# Mutating an antibody Fv against a bacterial DUF3253 domain-containing protein

Target, a DUF3253 domain-containing protein: MDELLIETAMKAIRDYLRTRPDAADTVEGIHEWWITWPGEAEPLTITRAALERLEAGGELERRRIGKRELWRARREG

Starting Fv, numbered sequentially along each chain: VH: QVQLVQSGAEVKKPGASVKVSCKAFGYTFIYYAIHWVRQAPGQGLEWVGWIYPETADTRYAQKFQGRVTMTRDTSISTAYMELSRLRSDDTAVYYCARFRPTGGGYLDSWGQGTMVTVSS VL: DIQMTQSPSSVSASVGDRVTIACQASQYVSDMLNWYQQRPGKAPQLLIYKASSLYSGVPSRFSGSGSGTDFTLTINSLQPEDFATYYCQQIYDQSITFGGGTKLEIK

Co-folded model of the target and the binder:
């Protein structure tokens, strides 16, 4: 079950960035704005797991700006 | 039943601050963002910002950046919005609403509103 | 910020009429558009989400359509309780904006 939800979140994040390639947000913002959940709200840990997998696969990176940690599409260079 | 109950009306002078509360019932408070939306008399709806109660992460509309602070107390399922350096054009009804991040996202439960009047 | 323009700003109609309300975004918002109803003295209530999906408990005489920048709320066979103000809301970006509202009045 969690694996299916994580994959759902990963797909949603990819889809969001396809049309908004320069978008960046906190895990909370991504959880609330980038992902359309099929039912009740899921724990933030599902979104965090999705982001970490996309980072490990080279699709996303995280960047600290002030006190906030922002996630965005990985940029070469 | 999902319900948001807000604190009572406030009358303030310019330059003061106001803090509005929003107590949540009937759902798991920490899993849903709370948005604040205001409406000046005879006017439309204006988004103020949101708080994610589990982590206290916030996002404010640029217009309010530097004057608004959103907080919460998870032990009593209550969100707060504080607006400082009040001006007469801050006179409005302030609503809290639960954001449900399904179906693209929407505000499905609203509080009854809190009238804040700023007058000298 | 994405600007949301509603038209008309007000409309007079009779019970049983069909009414159409338009909402236009200043830039692309996909189908990330909601409609709310606000009766006098009350908080807004969700009617339509994701441009065309009817929220639970909302009568089938309400419908929404559109994508991109142009959206429409349609009310078939108006009932007395439908005389209210209607707002569109975009949620495409993080600067959530509402339309200016359309007041539906009894003729």
């Amino acid at each position: 079950m969690d694996e299916l939800l994580i994959e759902t979140a990963m797909k949603a994040i990819r889809d969001y960035l396809r049309t908004r390639p320069d978008a960046a947000d906190t895990v909370e913002g991504i959880h609330e704005w980038w992902i359309t959940w099929p039912g009740e709200a899921e724990p933030l840990t599902i979104t965090r797991a999705a982001l970490e997998r996309l980072e490990a696969g080279g699709e996303l990176e995280r960047r600290r700006i002030g006190k906030r940690e922002l996630w965005r599409a990985r940029r070469e260079g | 039943q999902v319900q948001l109950v807000q604190s009572g009306a406030e009358v303030k002078k310019p330059g003061a601050s106001v803090k509005v509360s929003c107590k949540a019932f009937g759902y798991t408070f920490i899993y849903y963002a709370i948005h604040w939306v205001r409406q000046a008399p005879g006017q439309g709806l204006e988004w103020v910002g949101w708080i994610y109660p589990e982590t206290a992460d916030t996002r404010y509309a640029q217009k309010f950046q530097g004057r608004v602070t959103m907080t919460r107390d998870t032990s009593i399922s209550t969100a707060y919005m504080e607006l400082s350096r009040l001006r007469s054009d801050d006179t409005a009804v302030y609503y809290c609403a639960r954001f449900r991040p399904t179906g693209g996202g929407y505000l499905d439960s609203w509080g009854q509103g809190t009238m804040v009047t700023v007058s000298s | 910020d994405i600007q949301m323009t509603q038209s008309p700003s007000s409309v007079s109609a009779s019970v049983g009429d069909r009414v159409t309300i338009a909402c236009q975004a200043s830039q692309y918002v996909s189908d990330m558009l909601n409609w709310y109803q606000q009766r006098p003295g009350k908080a807004p209530q969700l009617l339509i989400y994701k441009a065309s999906s009817l929220y639970s408990g909302v009568p089938s005489r309400f419908s929404g359509s559109g994508s991109g920048t142009d959206f429409t709320l349609t009310i078939n066979s108006l009932q007395p309780e439908d005389f209210a103000t209607y707002y569109c809301q975009q949620i495409y970006d993080q600067s959530i904006t509402f339309g200016g509202g359309t007041k539906l009045e009894i003729k």

All structures and binding changes below were predicted by computation, not observed in experiments.

## Round 1: heavy-chain Y52K

Relative to the starting design, Y52K made the predicted interaction weaker. The CDR-H2 tyrosine had rested against target E28, H31, E32 and L44. Lysine might seem suited to those glutamates, but it probably could not replace the ring's broad surface. The variant could not be placed reliably, so its contacts were unknown.

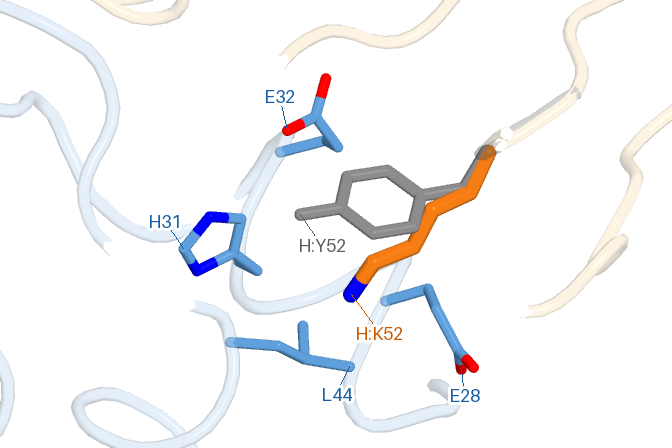
Heavy-chain Y52K overlaid on the earlier pose near target E28, H31, E32 and L44, with the old side chain gray, the new one orange and target residues blue. Dashes in these pictures mark polar contacts in a single prediction; only those that persist from model to model count as bonds in the text.

## Round 2: heavy-chain T58Q + light-chain Y92D

This pair made the Fv a poorer predicted binder. Heavy-chain T58 had made a backbone hydrogen bond to target R68, while light-chain Y92 had made one to target R20 and also leaned against it. No trustworthy pose emerged, and neither mutation could be blamed individually.

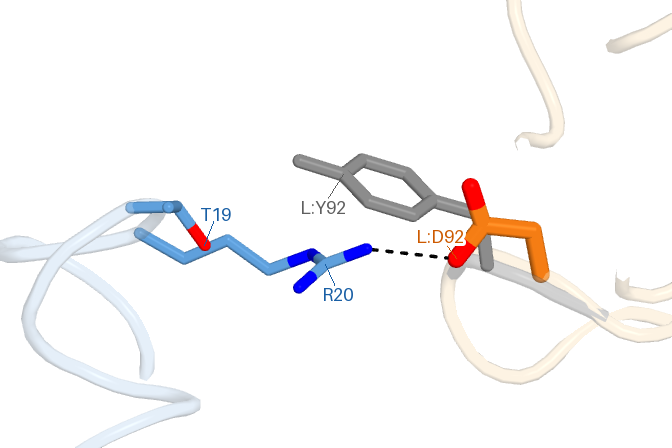
Light-chain Y92D beside target T19 and R20.

## Round 3: heavy-chain D57Y

The predicted consequence of D57Y was greatly strengthened binding, and the variant became the working design. The CDR-H2 aspartate had hydrogen-bonded to target T26 and formed a salt bridge with R68, but it also sat against the negative E28. Tyrosine lay across all three. Relieving the repulsion while covering more surface plausibly outweighed the lost polar contacts.

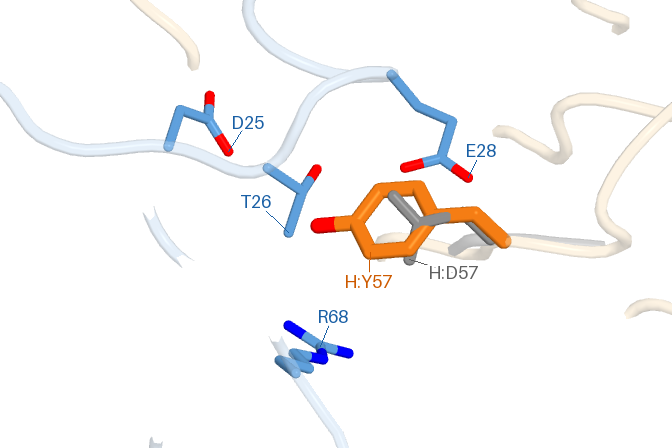
Heavy-chain D57Y among target D25, T26, E28 and R68.

## Round 4: heavy-chain Y57I

Following Y57I, the modelled complex showed impaired binding, so tyrosine stayed. Isoleucine kept the contact with target E28 but lost T26 and R68. Both side chains are neutral, which suggested that the ring's reach mattered beyond simply removing a charge.

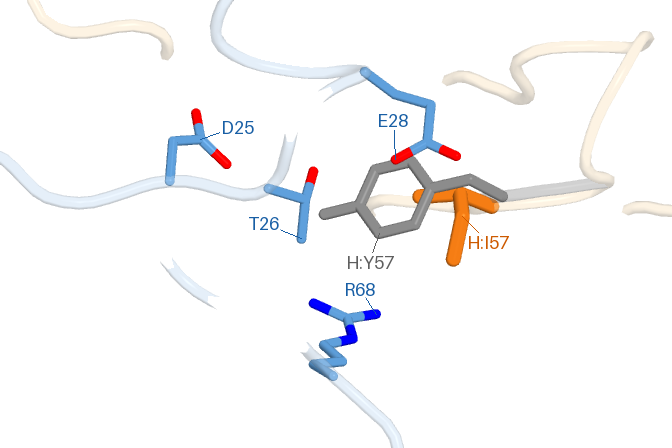
Heavy-chain Y57I with target D25, T26, E28 and R68.

## Round 5: light-chain I91L

The predicted grip tightened with I91L, which was carried forward. Both residues met target W33 from CDR-L3, but leucine branches farther from the backbone and may have fitted more comfortably. Elsewhere, hydrogen bonds appeared from heavy-chain Y57 to target R68 and from the heavy-chain G104 backbone to target T36.

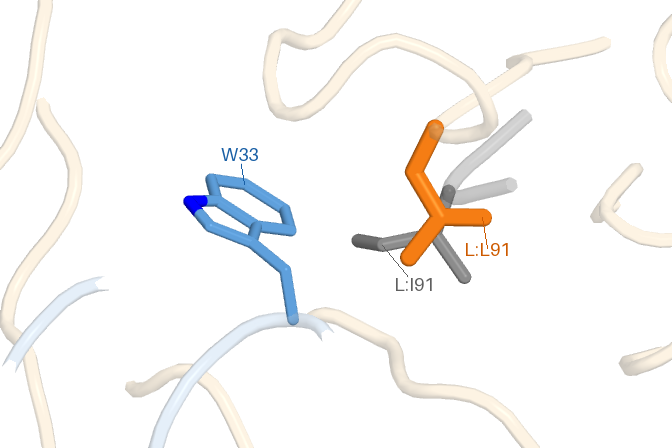
Light-chain I91L next to target W33.

## Round 6: heavy-chain T102V + light-chain M32L

Together these made the computed interaction stronger, and both joined the working design. In CDR-H3, threonine's hydrogen bond to the target W37 backbone gave way to valine's nonpolar contact with W37 and E40. Heavy-chain R100 also gained a hydrogen bond to the target G39 backbone. In CDR-L1, methionine had only grazed target R20 and W33, and leucine grazed just R20. The heavy-chain change was more conspicuous, but neither was tested alone.

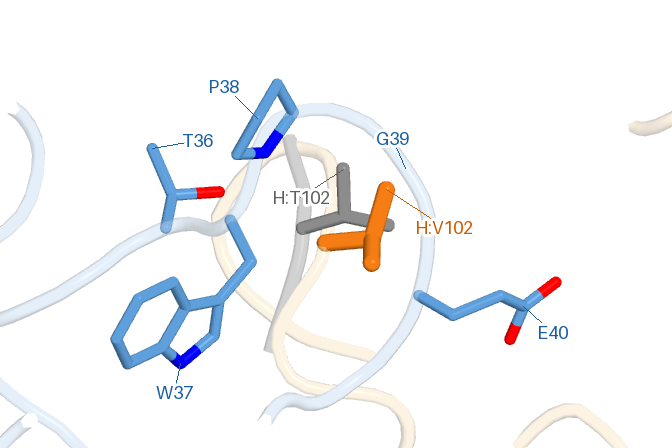
Heavy-chain T102V along the target loop from T36 to E40.

## Round 7: heavy-chain T55Y

T55Y gave a much poorer predicted binder than the working design. The CDR-H2 threonine had sat against target E28 and hydrogen-bonded to it, whereas tyrosine contacted target L44 instead. Heavy-chain Y52 also lost E28, and heavy-chain V102 lost target W37 and E40. Despite new hydrogen bonds elsewhere, the bulky ring apparently unsettled a site suited to a small hydroxyl-bearing residue.

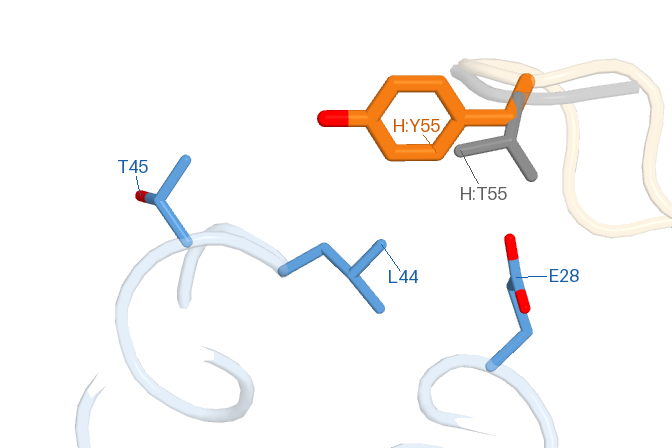
Heavy-chain T55Y near target E28, L44 and T45.

## Round 8: light-chain L91N

The computed result of L91N was roughly preserved binding, and leucine was retained. Asparagine still lay against target W33. It is polar but branches at the same carbon as leucine, unlike isoleucine, so shape may have counted for more than hydrophobicity here.

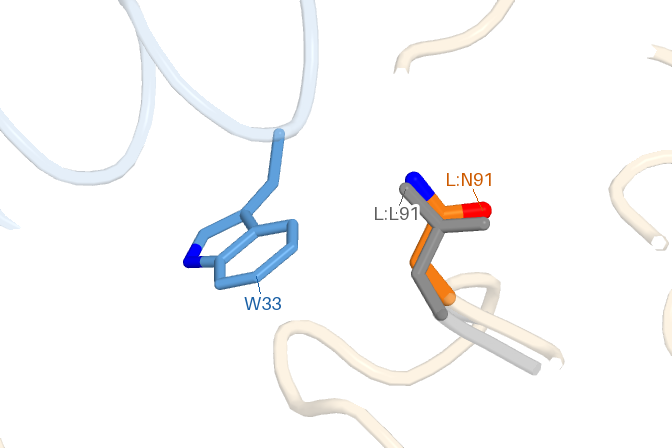
Light-chain L91N beside target W33.

## Round 9: heavy-chain Y32S + light-chain Q94L

After these mutations, the complex showed impaired predicted binding. In CDR-H1, Y32 had hydrogen-bonded to target E40 and the A41 backbone while resting on A41; serine scarcely reached A41. In CDR-L3, leucine kept glutamine's contact with target W33 but could not reproduce its hydrogen bond to target Y16. Both sites lost polar contacts, and this round could not separate their effects.

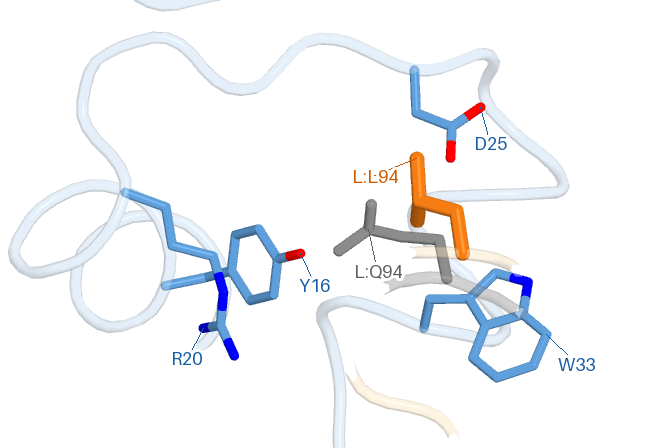
Light-chain Q94L among target Y16, R20, D25 and W33.

## Round 10: heavy-chain F99N

The modelled grip loosened sharply with F99N. The CDR-H3 phenylalanine had covered E32 and W33 on a target helix. Asparagine hydrogen-bonded to E32 but gave up W33, while heavy-chain H35 lost its bond to E32 and heavy-chain W50 lost contact with W33. The new polar contact seemed a poor exchange for aromatic packing.

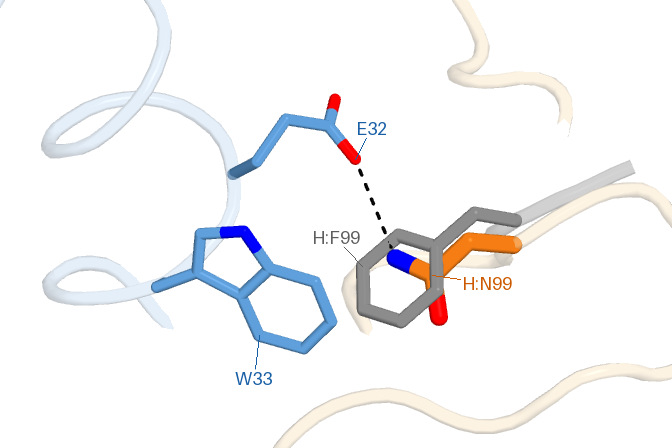
Heavy-chain F99N with target E32 and W33.

## Round 11: heavy-chain Y32G

Y32G left the predicted interaction about as strong as the working design's and was not adopted. Glycine made no lasting target contact, giving up tyrosine's hydrogen bonds to target E40 and A41, although heavy-chain Y52 and P101 picked up contact with target E32. The tyrosine thus looked dispensable. That cast suspicion on light-chain Q94L in round 9, though serine and glycine need not behave alike.

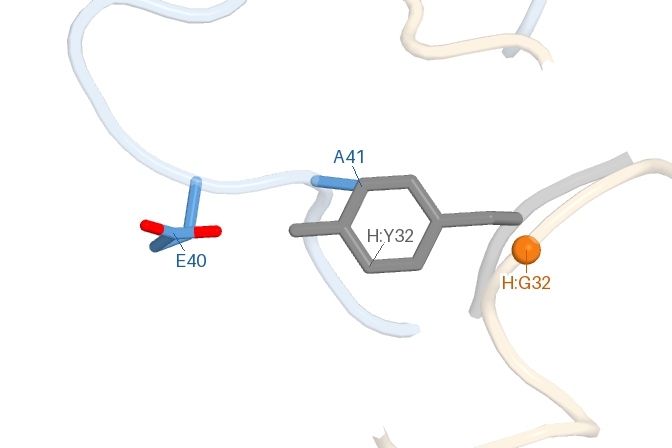
Heavy-chain Y32G near target E40 and A41.

## Round 12: light-chain S95F

S95F made the Fv a poorer binder in the prediction. The CDR-L3 serine had merely brushed target W33, and phenylalanine found no stable partner on the target. These contacts did not explain the decline.

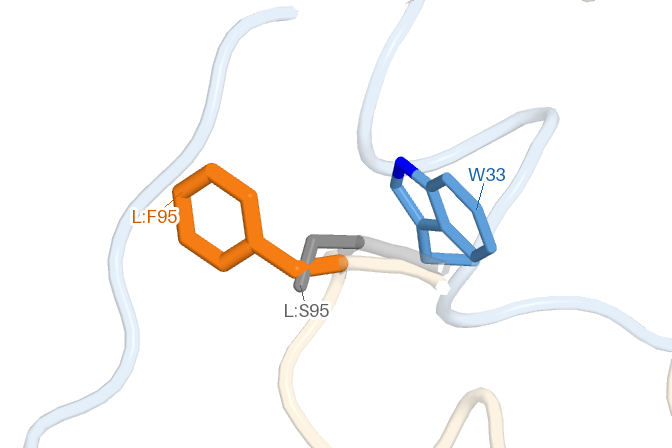
Light-chain S95F with target W33.

## Round 13: heavy-chain V102I + light-chain S95A

The expected effect of this pair was weakened binding. Heavy-chain residue 102 traded contact with target W37 and E40 for G39, and heavy-chain R100 lost its hydrogen bond to the G39 backbone. Light-chain A95 skimmed target W33 as serine had. The contact changes lay in CDR-H3, but either mutation could have contributed.

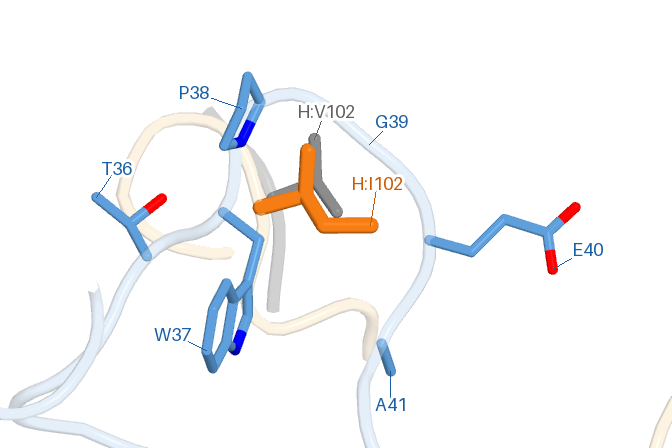
Heavy-chain V102I along the target loop from T36 to A41.

## Round 14: heavy-chain H35N + T58V

With H35N + T58V, the modelled complex bound less well. H35 in CDR-H1 had hydrogen-bonded to target E32 and touched W33, while the shorter asparagine held neither. In CDR-H2, V58 lost the backbone hydrogen bond to target R68 and kept only marginal contact. Either loss could have been responsible.

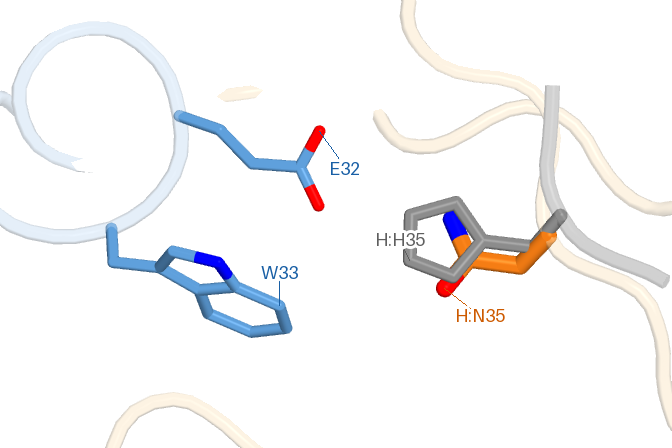
Heavy-chain H35N near target E32 and W33.

## Round 15: heavy-chain W50V

The W50V variant's predicted hold was far looser. The CDR-H2 tryptophan had spanned target E28, G29, E32 and W33, whereas valine hardly reached E32. Heavy-chain Y52 also exchanged target H31 and L44 for E32. A small side chain probably could not fill the space over G29, which has no side chain of its own.

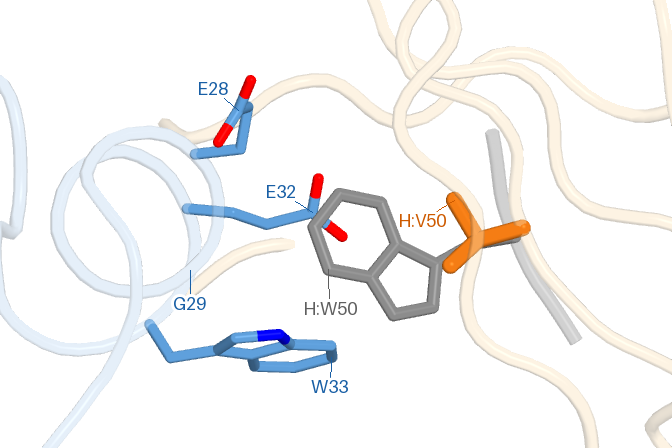
Heavy-chain W50V facing target E28, G29, E32 and W33.

## Round 16: heavy-chain V102I

On its own, V102I made the computed interaction weaker than the working design's. Isoleucine contacted target G39 and E40 but lost W37, and the hydrogen bond from heavy-chain R100 to G39 disappeared again. One extra carbon appeared enough to disturb the fit against this loop, so round 13 could be explained without light-chain S95A.

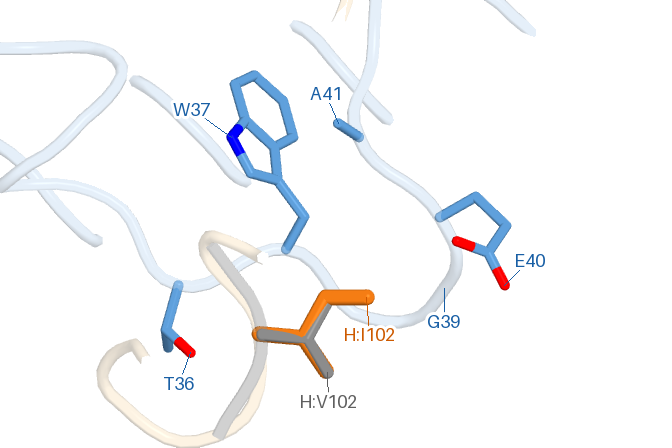
Heavy-chain V102I with target T36, W37, G39, E40 and A41.

## The resulting design and what the target favored

The best design was that of round 6, carrying heavy-chain D57Y + T102V and light-chain M32L + I91L. It was predicted to bind far better than the start, with a confidently modelled interface.

Final sequence: VH: QVQLVQSGAEVKKPGASVKVSCKAFGYTFIYYAIHWVRQAPGQGLEWVGWIYPETAYTRYAQKFQGRVTMTRDTSISTAYMELSRLRSDDTAVYYCARFRPVGGGYLDSWGQGTMVTVSS VL: DIQMTQSPSSVSASVGDRVTIACQASQYVSDLLNWYQQRPGKAPQLLIYKASSLYSGVPSRFSGSGSGTDFTLTINSLQPEDFATYYCQQLYDQSITFGGGTKLEIK

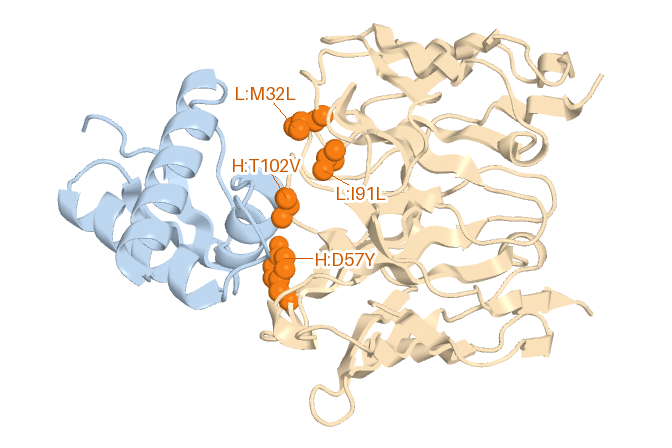
The whole final complex, with the target pale blue, the binder pale orange and side chains that differ from the start as orange spheres.

The predictions favored aromatic coverage of the target's E28–W33 helical surface by heavy-chain W50, Y52 and F99. Beside target E28, they preferred a small hydrogen-bond donor at heavy-chain 55 and a neutral ring at 57 long enough to reach target T26 and R68. Against target W33, light-chain 91 did better as leucine or asparagine than as isoleucine.

Along the target's T36–A41 loop, the favored design used CDR-H3 backbone hydrogen bonds, a salt bridge from heavy-chain R100 to E40, and a compact valine at heavy-chain 102. The hydrogen-bonding side chains of heavy-chain H35 and light-chain Q94 looked worth keeping, though that evidence came only from paired mutations.

The predictions argued against replacing the central aromatics, putting aspartate at heavy-chain 57, or adding bulk at heavy-chain 55, heavy-chain 102 or light-chain 95.